Designing a minibinder for UDP-N-acetylglucosamine kinase

The target is a bacterial UDP-N-acetylglucosamine kinase, or possibly one domain of it, and the starting design is an 82-residue minibinder.

Target sequence: MNFVLALTGPAGSGKSTIAEKLAKQIDRCVNIDADHIKHMIVSGFFKDDKKAGGWSFSEWGLVGDSIGILVANFHKEGYSIVINGYIDEPAWTNIEKHLNITHKILLLPKLDTVTKRDAGRSEDVRMGEKAVVQHHEYFSMDSFFDDFIKIDTSNHSEKDTVNSVLKLVEGAK

Starting design: MSKKERAIERLKELAKQLSGFEPLILVNLDNIEEVSVRYDKDTNMLFIRFKLKNGKTIILVYGADEEVKKIAKEIAELAKLL

The binder lays its third strand along a target strand, with I59 and V61 making backbone hydrogen bonds to the target's K150 and D152. Around this pairing, the binder's D40 and D42 form salt bridges with the target's K167, and its K56 forms one with the target's D146. The binder's first helix and the following loop reach the target's K110, S140 and M141.

All structures and changes in binding described here are computed, and none is measured. Each trial makes one or two swaps in the incumbent, the best binder so far.

Trial 1. Q: What does L60Y do in the binder's third strand? A: It scores above the starting design and becomes the incumbent. Both leucine and tyrosine rest against the target's K150, so the partner is unchanged. The broad aromatic ring may cover the lysine's long carbon chain more fully.

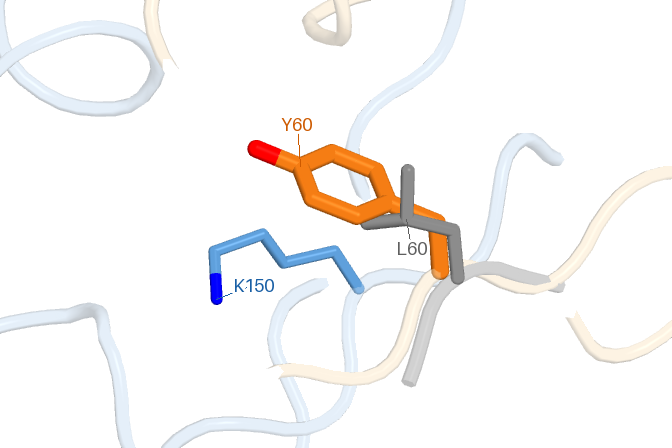
L60Y beside the target's K150, with the old side chain gray, the new one orange and target residues blue. The close-ups each come from a single predicted structure, whose polar contacts are dashed; the discussion ignores those that don't recur across predictions.

Trial 2. Q: How do I58V and Y62F fare together in the same strand? A: The pair scores below the incumbent and is dropped. I58 lies against the target's D146, and Y62 against its D152. With a methyl group gone from one and a hydroxyl from the other, the binder cannot be placed reliably. Either loss could be responsible.

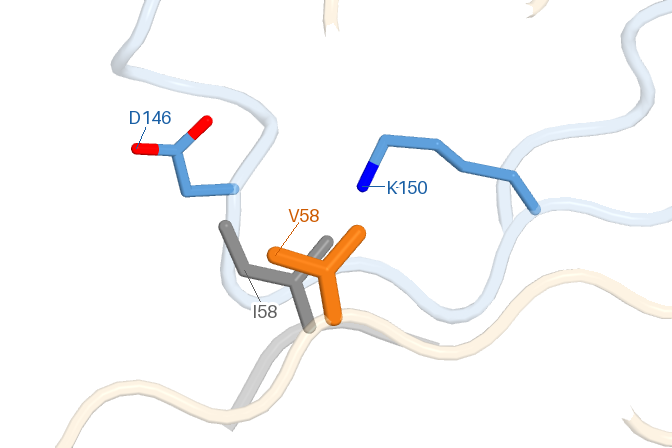
I58V with the target's D146 and K150.

Trial 3. Q: What about N44D, in the second strand, with Y60L? A: This variant also scores below the incumbent. N44 has no lasting target contact, while Y60L removes the ring from the target's K150. Undoing the earlier gain plausibly costs something, but the variant's placement is uncertain and the added charge may matter too.

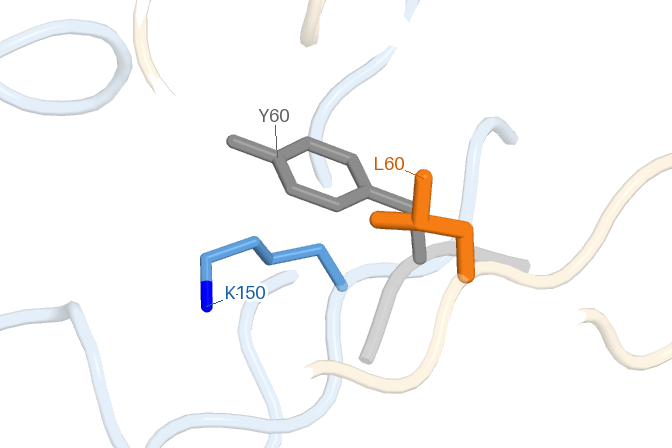
Y60L next to the target's K150.

Trial 4. Q: What happens with I59T, within the paired strand? A: It scores about level with the incumbent, which stays. Threonine keeps both the contact with the target's I149 and the backbone bond to its K150. Like isoleucine, it branches close to the backbone and suits a strand, which may explain the tolerance.

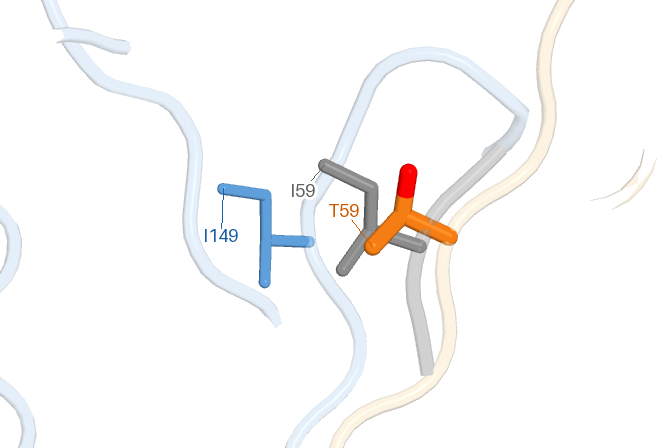
I59T alongside the target's I149.

Trial 5. Q: How does S19K play out in the first helix? A: It scores far below the incumbent. Serine hydrogen-bonds to the backbone of the target's L108 and P109 and nestles against its K110 and D152. The lysine variant has no dependable bound position. A long, positive side chain probably fits poorly in a tight spot beside another lysine.

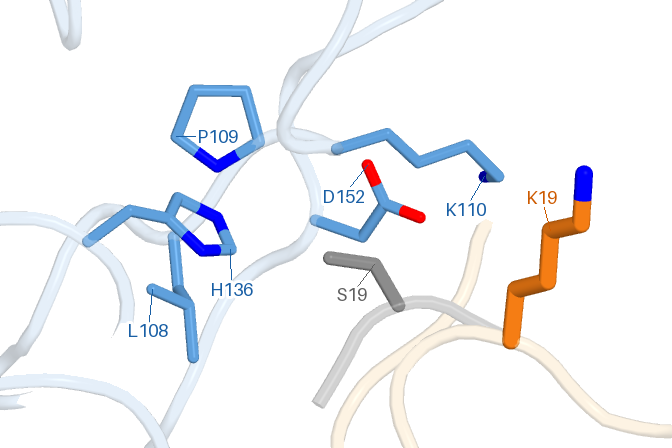
S19K among the target's L108, P109, K110, H136 and D152.

Trial 6. Q: What comes of G63K, further along the third strand? A: The swap scores above the incumbent and is kept. Glycine only grazes the target's H156. Lysine lies against that histidine, hydrogen-bonds to the backbone of the target's N155 and forms a salt bridge with its D160. Its length and charge appear to reach partners that glycine leaves unused.

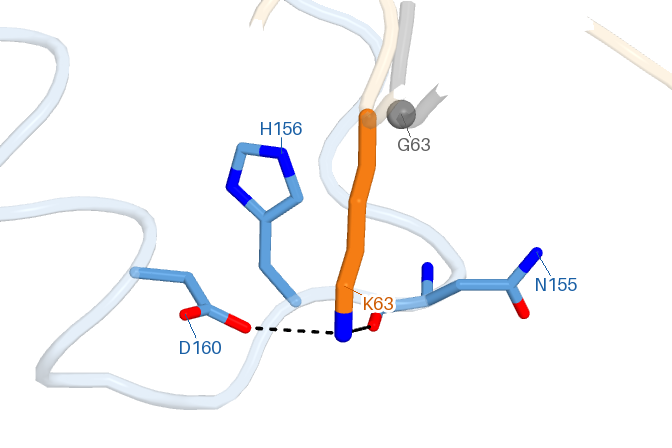
G63K with the target's N155, H156 and D160.

Trial 7. Q: What is the effect of D42E, in the loop after the first strand? A: It scores about the same as the incumbent, so D42 remains. Either acid makes the salt bridge with the target's K167, whose flexible side chain can presumably adjust to the extra carbon.

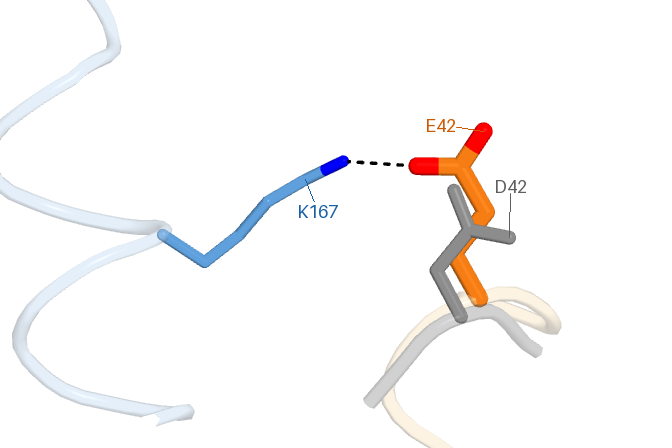
D42E near the target's K167.

Trial 8. Q: Where do E22G, in the loop after the first helix, and M45E, in the second strand, leave the design? A: Together they score far below the incumbent. E22 makes no persistent target contact, and M45 rests on the target's S164. The variant cannot be positioned with confidence, and this trial alone cannot separate the effects of a looser loop and a new interface charge.

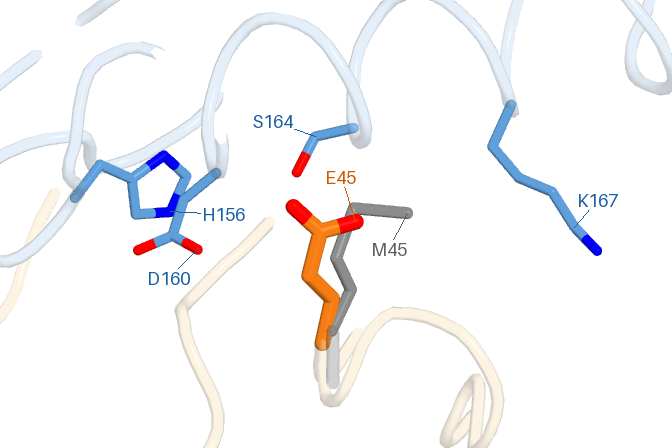
M45E laid onto the earlier design's pose, with the target's H156, D160, S164 and K167.

Trial 9. Q: And I25R, in the loop that holds E22? A: It scores below the incumbent and is set aside. Isoleucine has no regular target partner, whereas arginine reaches the target's M141 and S143 and forms a salt bridge with its D146. These contacts look favorable and do not explain the result.

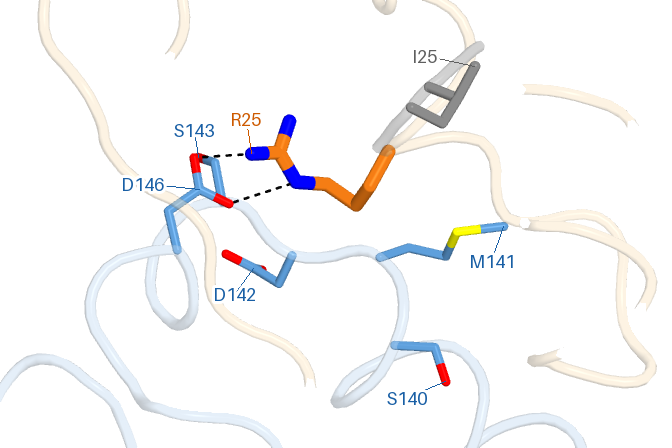
I25R with the old binder laid onto the new pose, showing the target's S140, M141, D142, S143 and D146.

Trial 10. Q: What does I59T do now that the binder carries K63? A: Again it scores roughly even with the incumbent and is not adopted. Its contacts with the target's I149 and K150 persist. Elsewhere, the binder's D42 loses its salt bridge to the target's K167, with no evident net cost.

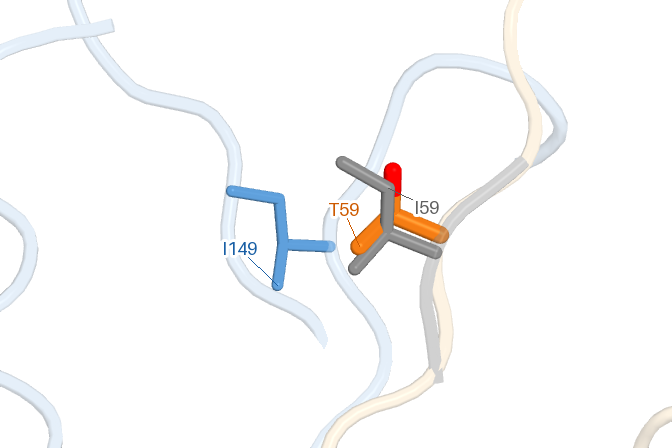
I59T and the target's I149.

Trial 11. Q: How does M45E fare by itself? A: This variant scores above the incumbent and replaces it. Where methionine simply leans on the target's S164, glutamate hydrogen-bonds to both that serine and the target's H156. The binder's K63 also settles against the target's N155. This polar patch seems to suit a hydrogen-bond acceptor, which shifts suspicion for trial 8 toward E22G.

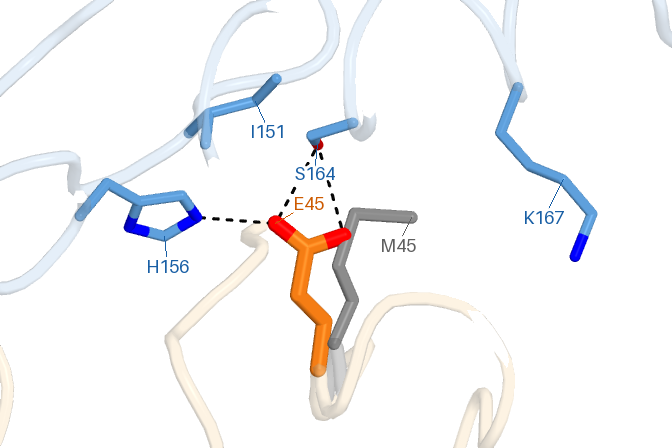
M45E with the target's I151, H156, S164 and K167.

Trial 12. Q: What follows from combining I25R with T43N, in the loop beside D42? A: The combination scores about level with the incumbent, and neither swap is kept. R25 again meets the target's M141, S143 and D146. Position 43 trades contact with the target's K167 for contact with its N163, including a hydrogen bond to that residue's backbone, while the binder's D40 moves against K167. Gains and losses may be cancelling.

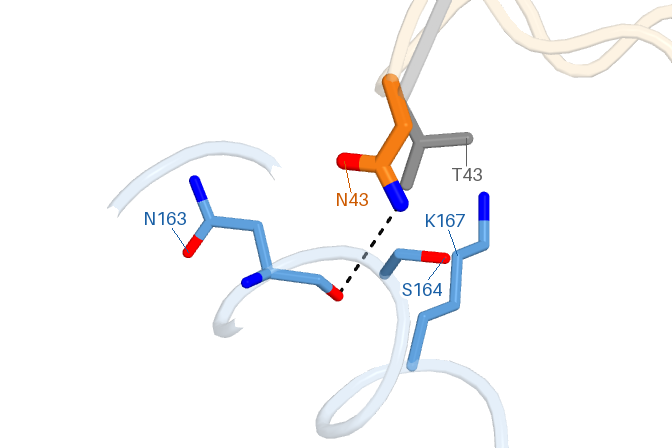
T43N with the target's N163, S164 and K167.

Trial 13. Q: What does V61H do in the paired strand? A: It scores far below the incumbent. Valine sits against the target's I151 while its backbone bonds to the target's K150 and D152. With histidine, no trustworthy arrangement emerges. The larger, polar ring probably crowds this hydrophobic contact and disturbs the pairing.

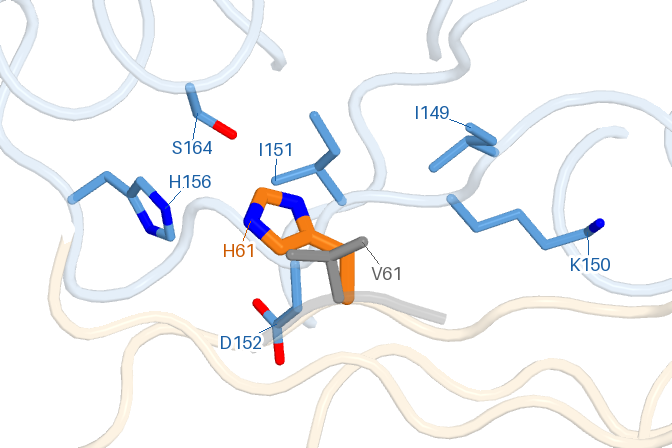
V61H laid onto the earlier design's pose, with the target's I149, K150, I151, D152, H156 and S164.

Trial 14. Q: How does the design respond to D42P? A: The variant scores far below the incumbent. Proline cannot replace aspartate's salt bridge to the target's K167, and the binding position becomes uncertain. Since that bridge lapses with little effect in trial 10, proline's rigid backbone may be the larger problem, distorting the loop.

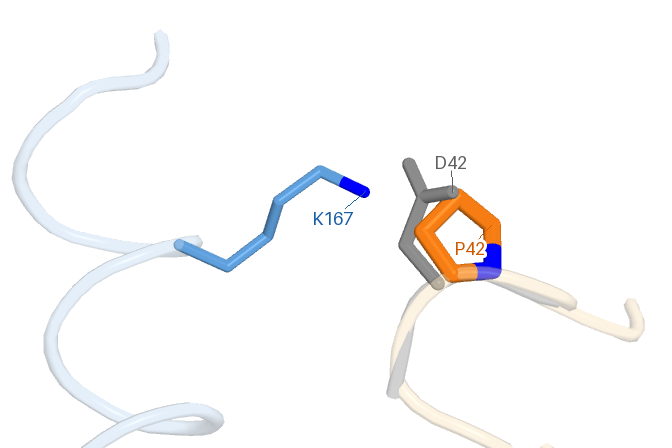
D42P laid onto the earlier design's pose, beside the target's K167.

Trial 15. Q: What results from E22G together with I59T? A: This pair scores far below the incumbent. I59 normally meets the target's I149 and K150 and E22 has no stable partner, but the variant's contacts cannot be read reliably. I59T alone is neutral twice, and both variants with G22 fall sharply, so glycine is the likelier cause. It may loosen the loop, though it is never tested alone.

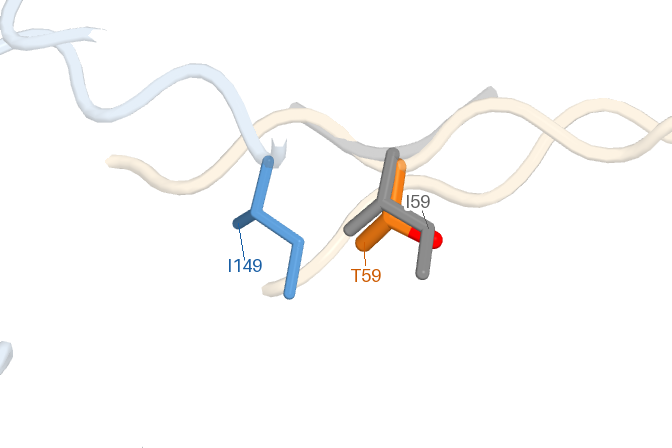
I59T laid onto the earlier design's pose, beside the target's I149.

Trial 16. Q: What do F21M and I25R do together in their shared loop? A: They score above the incumbent, and both are kept. F21 contacts the target's L111 and S140, whereas M21 lies against its H136. R25, unlike isoleucine, rests along the target's M141, S143 and D146, with a salt bridge to D146. The binder's K63 loses contact with the target's H156. Flexible methionine may let the loop accommodate arginine, but neither swap can be credited separately.

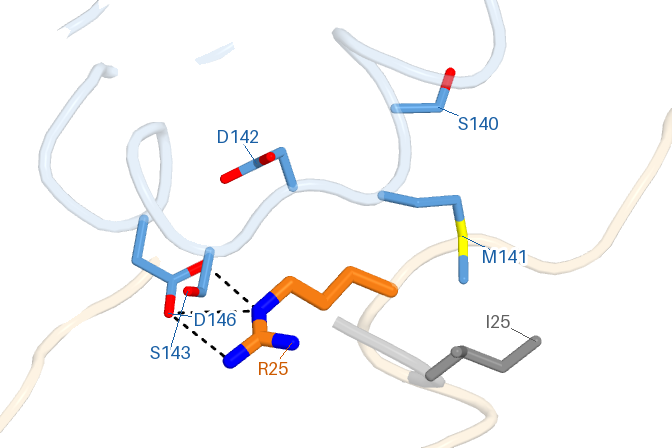
I25R with the target's S140, M141, D142, S143 and D146.

The best design overall carries F21M, I25R, M45E, L60Y and G63K. It scores far above the starting design, and its interface is predicted with confidence.

Final design: MSKKERAIERLKELAKQLSGMEPLRLVNLDNIEEVSVRYDKDTNELFIRFKLKNGKTIIYVYKADEEVKKIAKEIAELAKLL

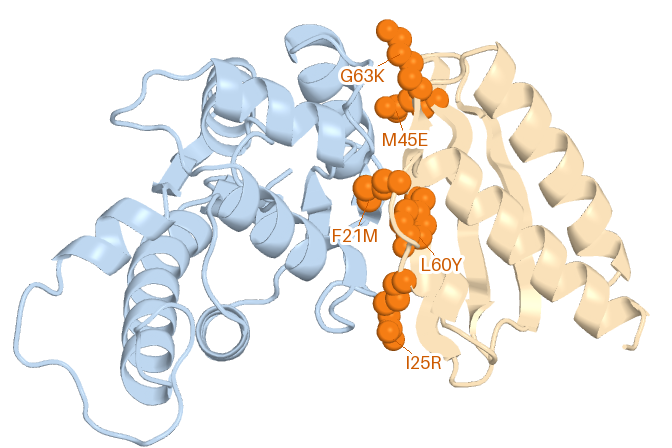
The whole final complex, with the target pale blue, the binder pale orange and side chains that differ from the start as orange spheres.

What does this target want from a binder? The predictions favor a strand paired with the backbone of the target's K150 and D152. On that binder strand, they favor a compact valine at 61 against the target's I151, isoleucine or threonine at 59 against its I149, and tyrosine at 60 over its K150. The binder's I58 and Y62 are best retained, although they are only changed together.

Around the strand, the predictions favor matching polar partners: the binder's K63 for the target's N155 and D160, its E45 for the target's H156 and S164, and acids at binder positions 40 and 42 for the target's K167. The binder's K56 and R25 both meet the target's D146, but R25 features in a gain only alongside M21, so added contacts alone do not ensure stronger predicted binding.

The predictions argue against lysine in place of the binder's small S19, histidine at 61, proline at 42 and, less certainly, glycine at 22.